Binder variants against the DUF2799 domain-containing protein from Pectobacteriaceae

Target sequence: MKYSYVLAVILLMTACQSNVPSLPAKSESGFWYETGYQDAISGVVVKDDSTLQEWFGNPQIERETYLRGYQAGQSAFCRAGNMEEWGKAGKNFPASCDGVESAETLRTRWQQNLP

Starting minibinder: DLSDEEIFLILYLEVLKELPDASFEYWRARFDKKRGRYVTNGFWFDANTGKKYLASAYYFEENGEIKIELEIKEL

Folding the sequences together gives this model.
């Protein structure tokens, strides 16, 4: 996009200052928590520090917050009902559930429901 | 010259154009020194559809032109 289009958009926004939306308050820790939560409920293996840094280009990752979110996602997702639905859908056993205490029981439930 | 906050506002508004009924829930913004670009990353929720999104937006200069790129993933 040329400079003129960007400048025009900015100028229009300043001209309508009474209606210009403001940025929401930043929620850095909330972002890391939600990233971990979404990884777990998507069945994805926990990301290591180098992966998080590469994805987000930020040496200041909040690993502990990411892990808390991931563990909360595991608790919400790694349940027998969800394993039944994943099995019926023909999906692989979710990697995020391999490390939970009930993993053997969950894998059995998932396997029993494969098409 | 635009300030960092003005650039982040532009990126927020570009995502809002694509997700006009969604709200911005959790977000971060920074300059990515390795890639030479301003970045926002955020989770968006559309209460009308119940859908959630991860949206990333980038602002950078390439060959003397300002570029804006969006990556929006439905979760």

All structures and effects on binding described here were computed, and none has been tested experimentally.

1. The binder's Phe24→Val variant was assessed first, and it was predicted to bind far more strongly than the starting design. Position 24 lies in the first strand, and both side chains rested against target Pro24. Elsewhere, binder Leu54 gained contact with target Phe31, while binder Tyr12 left target Leu23 and binder Trp27 lost its hydrogen bonds to the backbone of target Pro24 and Ala25. The smaller, beta-branched valine may suit the strand better, but the contacts do not explain so large a gain. This variant became the running best.

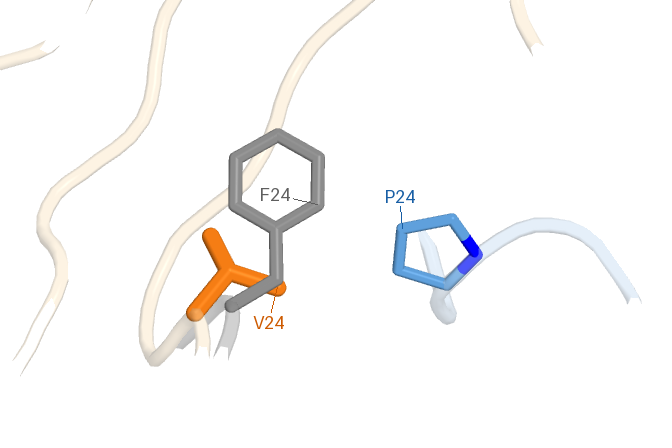
Phe24→Val beside target Pro24, with the old side chain in gray, the new one in orange and the target in blue. Dashes in these pictures mark polar contacts in a single prediction; the text counts only contacts that most of the models share.

2. The binder was altered by Arg28→Ile, and its predicted grip on the target tightened. In the first strand, the arginine had lain against target Glu28 and Phe31 and formed a salt bridge with the glutamate. Isoleucine gave up the bridge but kept both neighbors, and binder Trp27 recovered its hydrogen bonds to target Pro24 and Ala25. A compact hydrophobic group beside the target's aromatic ring may be worth more here than a charge pair. The mutation was carried forward.

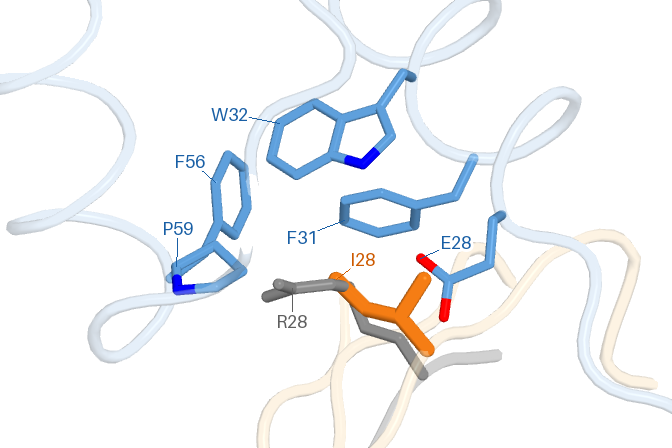
Arg28→Ile with target Glu28, Phe31, Trp32, Phe56 and Pro59.

3. With Leu9→Phe, modeled affinity was neither appreciably raised nor lowered relative to the running best. The leucine, in the binder's first helix, had touched target Pro21 and Leu23. Phenylalanine retained only Leu23, and the adjacent binder Phe8 lost its own contact with that residue. The larger ring seemed to be tolerated without adding anything useful, so leucine stayed.

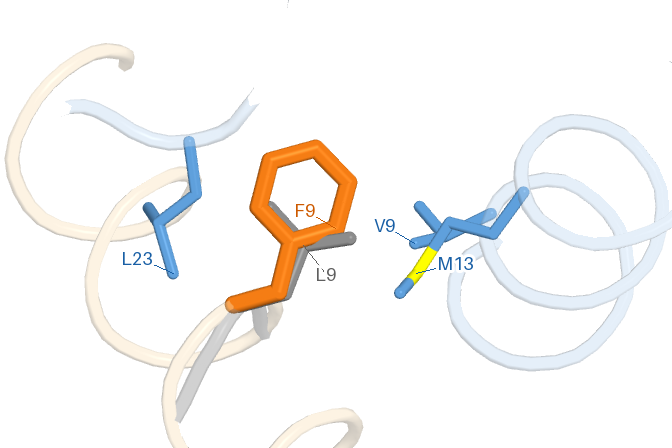
Leu9→Phe near target Val9, Met13 and Leu23, with the old binder superimposed on the new pose.

4. In this step, Asp32→Leu/Lys34→Asn/Lys67→Leu rendered the binder less sticky toward the target in the prediction. Binder Asp32, in the first strand, had hydrogen-bonded to target Asn58, whereas leucine, whose side chain cannot do so, simply leaned on target Gly57. Binder loop position 34 lost a marginal contact with target Asn58, and the new Leu67 in the fourth strand only grazed target Val6. The missing hydrogen bond is a plausible cause, although this step did not separate the mutations. None was kept.

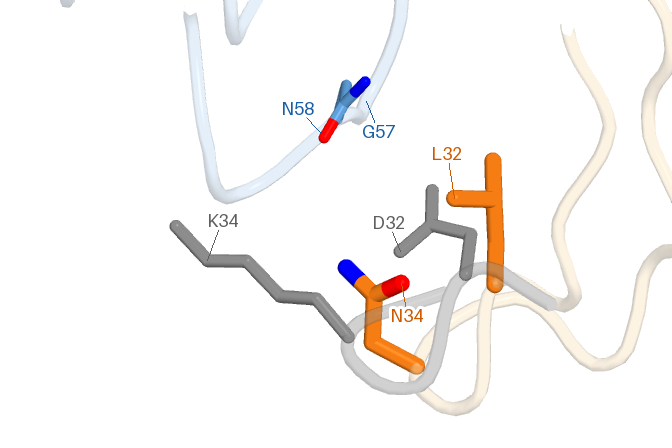
Asp32→Leu/Lys34→Asn beside target Gly57 and Asn58.

5. The Arg30→Asn/Phe43→Trp/Leu75→Ala variant was computed to bind more strongly than the running best. In the second strand, Trp43 preserved the phenylalanine's contacts with target Phe31, Glu34 and Thr35, reached target Gln38 and added a hydrogen bond to Thr35. An indole offers both a broader face and an NH donor, which could suit this partly polar helical surface. Binder Asn30 hydrogen-bonded to the backbone of target Gly57, where arginine had used Phe56, and stayed against target Pro59. The binder's terminal Ala75 largely withdrew from target Gln38, while its Ile28 picked up target Trp32 and Pro59. All three mutations were carried forward, and the credit belongs to the set.

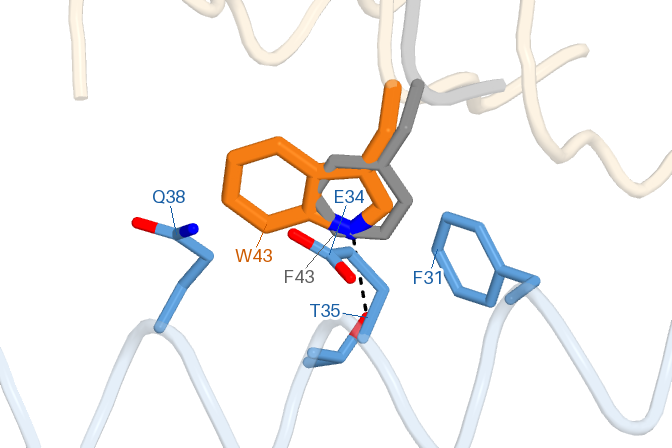
Phe43→Trp with target Phe31, Glu34, Thr35 and Gln38.

6. Altering the binder by Trp27→Tyr left its expected grip about as it was. Both rings at this first-strand position lay along the target loop from Leu23 to Lys26. Tyrosine retained the hydrogen bond to the backbone of target Pro24 and the main-chain pairing with target Ser27, but lost the bond to Ala25 and a further one to Ser27. Aromatic coverage of the loop may therefore matter more than the full set of hydrogen bonds. Tryptophan remained in place.

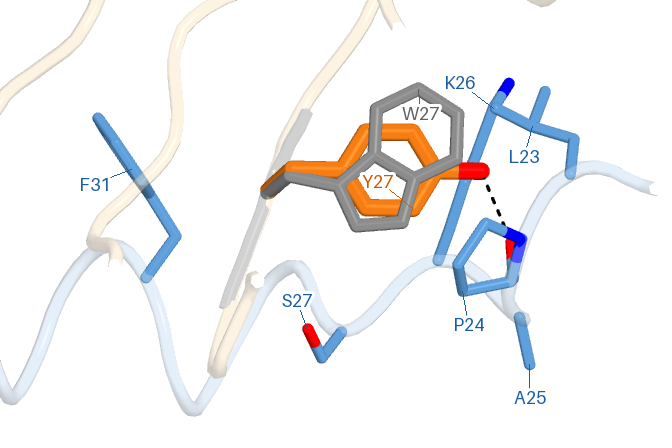
Trp27→Tyr with target Leu23 through Ser27 and Phe31.

7. Next came Leu54→Met, which left predicted affinity roughly level with the running best. Either residue at this third-strand position sat against target Phe56. The flexible methionine apparently supplied much the same nonpolar surface as the branched leucine, and it was not adopted.

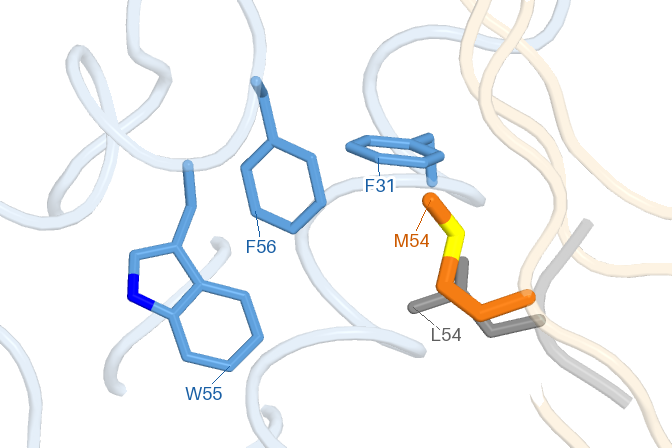
Leu54→Met near target Phe31, Trp55 and Phe56.

8. Tried again on the updated running best, Leu9→Phe made the modeled binder no more or less sticky to any clear degree. Here leucine touched target Met13, Pro21, Ser22 and Leu23, and phenylalanine exchanged Pro21 for target Val9. Binder Glu5 also formed a salt bridge with target Lys26, without a net benefit. As in step 3, either hydrophobic side chain seemed adequate, and leucine was retained.

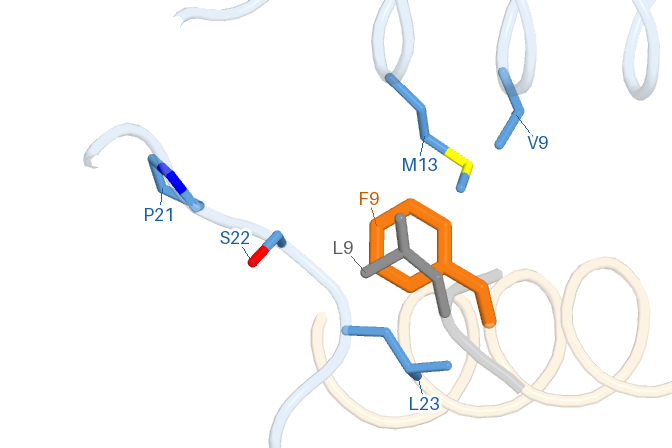
Leu9→Phe among target Val9, Met13, Pro21, Ser22 and Leu23.

9. When Trp43→Arg was assessed, the variant was predicted to bind less strongly than the running best. Arginine still met target Phe31, Glu34 and Thr35 and still hydrogen-bonded to Thr35. However, it lost target Gln38 and formed no salt bridge with Glu34 despite their opposite charges. This suggests that the hydrogen bond alone is insufficient and that the broad, rigid ring contributes. The mutation was dropped.

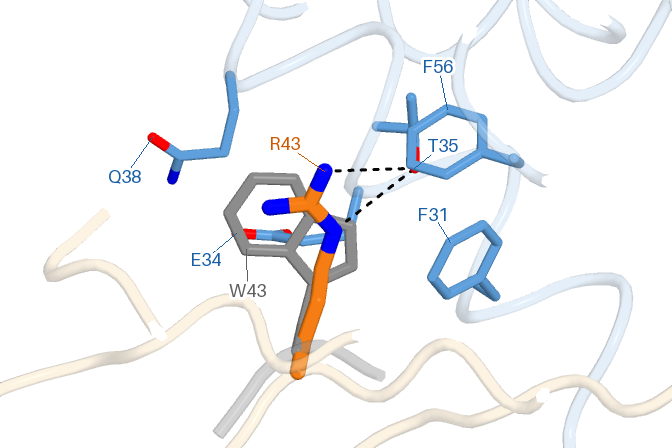
Trp43→Arg with target Phe31, Glu34, Thr35, Gln38 and Phe56.

10. The binder was changed by Asp32→Thr, and its computed hold on the target loosened. Aspartate had nestled against target Gly57 and Asn58 and hydrogen-bonded to the latter, whereas threonine only brushed them and made no such bond. Because this mutation came alone, it supported the reading of step 4: the carboxylate probably has a reach and geometry that suit this target loop. Aspartate stayed.

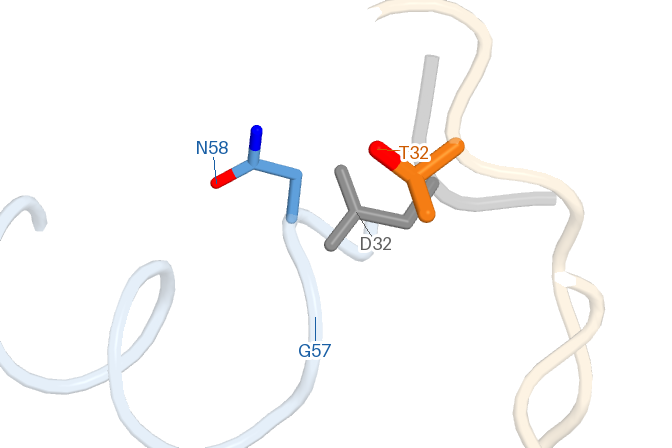
Asp32→Thr beside target Gly57 and Asn58.

11. With Lys17→Leu, expected affinity was essentially unchanged from the running best. The lysine, in the first helix, had only skimmed target Tyr5, and leucine found no lasting partner. Contacts appeared between binder Phe8 and target Leu23 and between binder Glu14 and target Val6, but position 17 itself looked peripheral. The mutation was not kept.

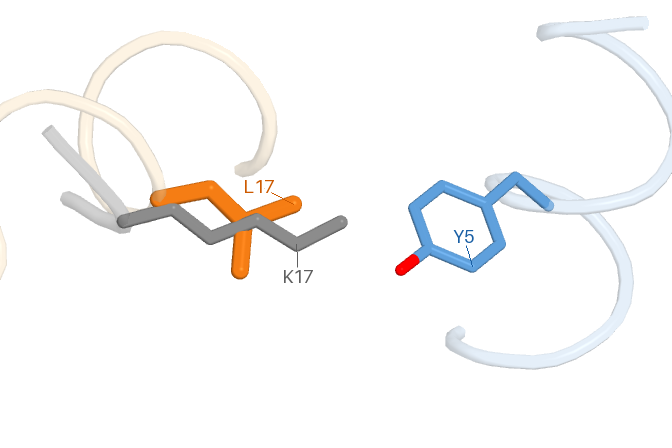
Lys17→Leu near target Tyr5.

12. In this step, Asp32→Glu/Gly42→Pro/Leu54→Val made the binder far less sticky by prediction. Beforehand, binder Asp32 had bonded to target Asn58, Gly42 had lightly touched target Phe31, and Leu54 had rested on target Phe56. The variant could not be placed reliably on the target, so its contacts are unknown. Proline lacks a backbone NH and may have disrupted the second strand, though the longer glutamate and shorter valine could also have contributed. The set was discarded.

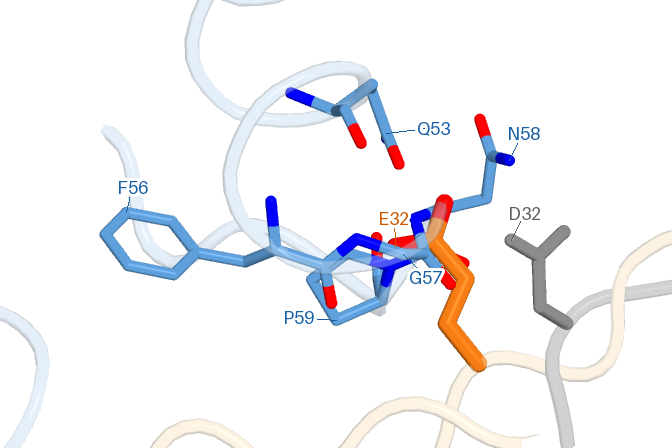
Asp32→Glu near target Gln53 and Phe56 through Pro59, with the variant superimposed on the earlier design's pose.

13. The Glu25→Val/Trp43→Tyr/Leu54→Val variant was modeled as binding less strongly than the running best. Like arginine before it, Tyr43 kept the hydrogen bond to target Thr35 but lost target Gln38. Val54 scarcely reached target Phe56, and the salt bridge from binder Lys52 to target Glu34 disappeared. First-strand position 25 remained at the fringe of target Ser27. Reduced packing from the smaller side chains at 43 and 54 is a reasonable explanation, but their shares are unknown. The running best stood.

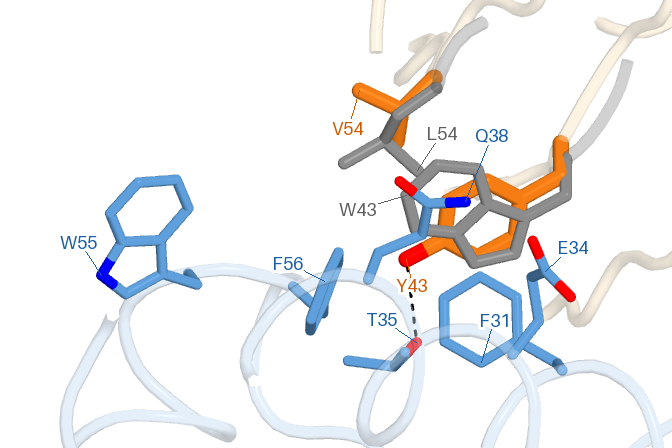
Trp43→Tyr/Leu54→Val with target Phe31, Glu34, Thr35, Gln38, Trp55 and Phe56.

14. After Tyr12→Ile, the binder's predicted grip stayed much the same. The tyrosine, in the first helix, had covered target Leu23 and Pro24, while isoleucine made only glancing contact with Pro24. Binder Leu54 meanwhile gained target Phe31. Either the tyrosine's packing contributed little or adjustments elsewhere offset its loss. The mutation was not carried forward.

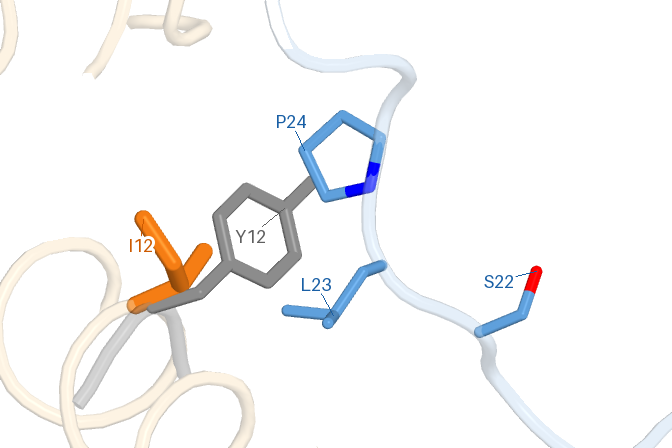
Tyr12→Ile beside target Ser22, Leu23 and Pro24.

15. With Leu9→Pro/Asp32→Val/Lys52→Ala, computed affinity fell far below that of the running best. The mutations replaced a leucine that lay against target Met13 and Pro21 through Leu23, the aspartate that bonded to target Asn58, and a third-strand lysine paired with target Glu34. No dependable binding arrangement emerged, so new contacts could not be read. Proline may have distorted the first helix while the other mutations removed polar partners, but no single cause was isolated. None was retained.

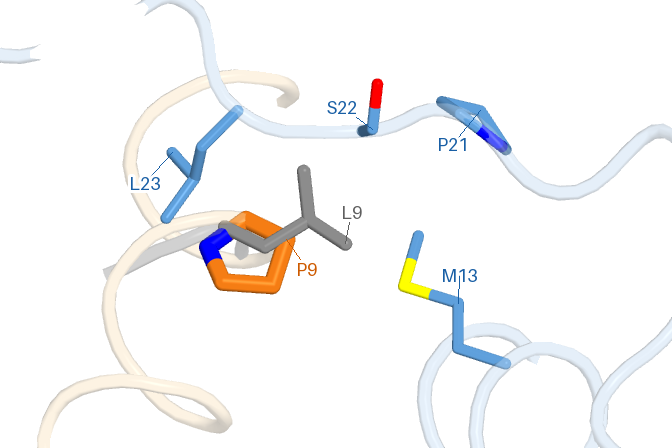
Leu9→Pro near target Met13, Pro21, Ser22 and Leu23, with the variant overlaid on the earlier design's pose.

16. Here, Asn30→Arg/Val39→Leu/Ile66→Ala rendered the modeled binder less sticky toward the target. Arg30 stayed against target Pro59 but moved its hydrogen bond from the backbone of target Gly57 back to that of Phe56. Binder Asn41 lost its own bond to that backbone, and binder Asp32 lost its packing against target Asn58. Leu39 in the second strand settled on Gly57, which valine had only grazed, and Ala66 in the fourth lost a faint contact with target Tyr3. The bulkier residues may have unsettled the polar contacts along this target loop. The set was rejected.

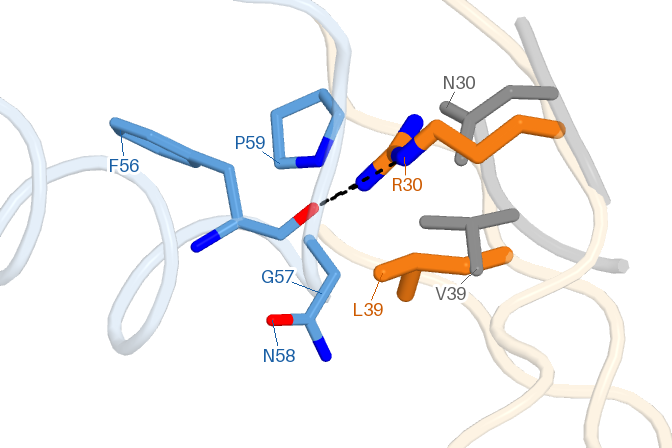
Asn30→Arg/Val39→Leu with target Phe56, Gly57, Asn58 and Pro59.

The best design overall was the one from step 5, carrying Phe24→Val/Arg28→Ile/Arg30→Asn/Phe43→Trp/Leu75→Ala. It was predicted to bind far more strongly than the start, with a confidently modeled interface.

Final sequence: DLSDEEIFLILYLEVLKELPDASVEYWIANFDKKRGRYVTNGWWFDANTGKKYLASAYYFEENGEIKIELEIKEA

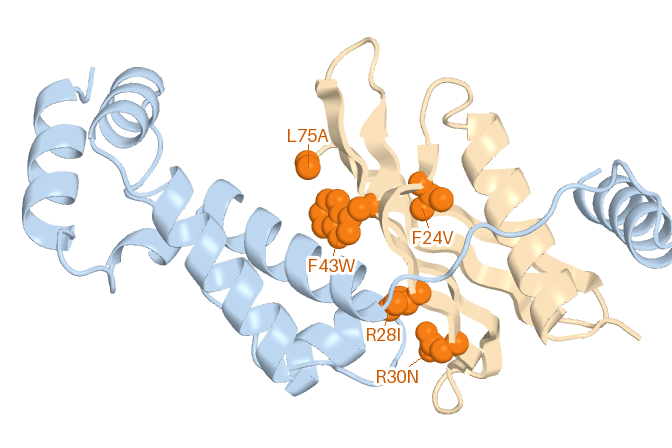
The whole final complex, with the target in pale blue, the binder in pale orange and the side chains that differ from the start as orange spheres.

For this target, the predictions favor compact, beta-branched hydrophobic residues at binder positions 24 and 28: valine against target Pro24, and isoleucine against target Phe31, Trp32 and Pro59. They favor a broad aromatic with a hydrogen-bond donor at binder position 43, where tryptophan spanned target Phe31 to Gln38. Along target Phe56 to Pro59, they lean toward short polar side chains, namely binder Asn30, Asp32 and Asn41, although only Asp32 was tested alone.

The target stretch from Pro21 to Ser27 was served by a hydrophobic residue at binder position 9 (leucine or phenylalanine) and an aromatic at 27 (tryptophan or tyrosine). Leucine and methionine did equally well at binder position 54 against target Phe56, and positions 12 and 17 tolerated the substitutions tried. The predictions argue against phenylalanine at 24, arginine at 28 or 43, and giving up the hydrogen bond from Asp32. On the less direct evidence of combined mutations, they also discourage smaller side chains at 43 and 54, added bulk at 30 and 39, and proline within the binder's helix or strands.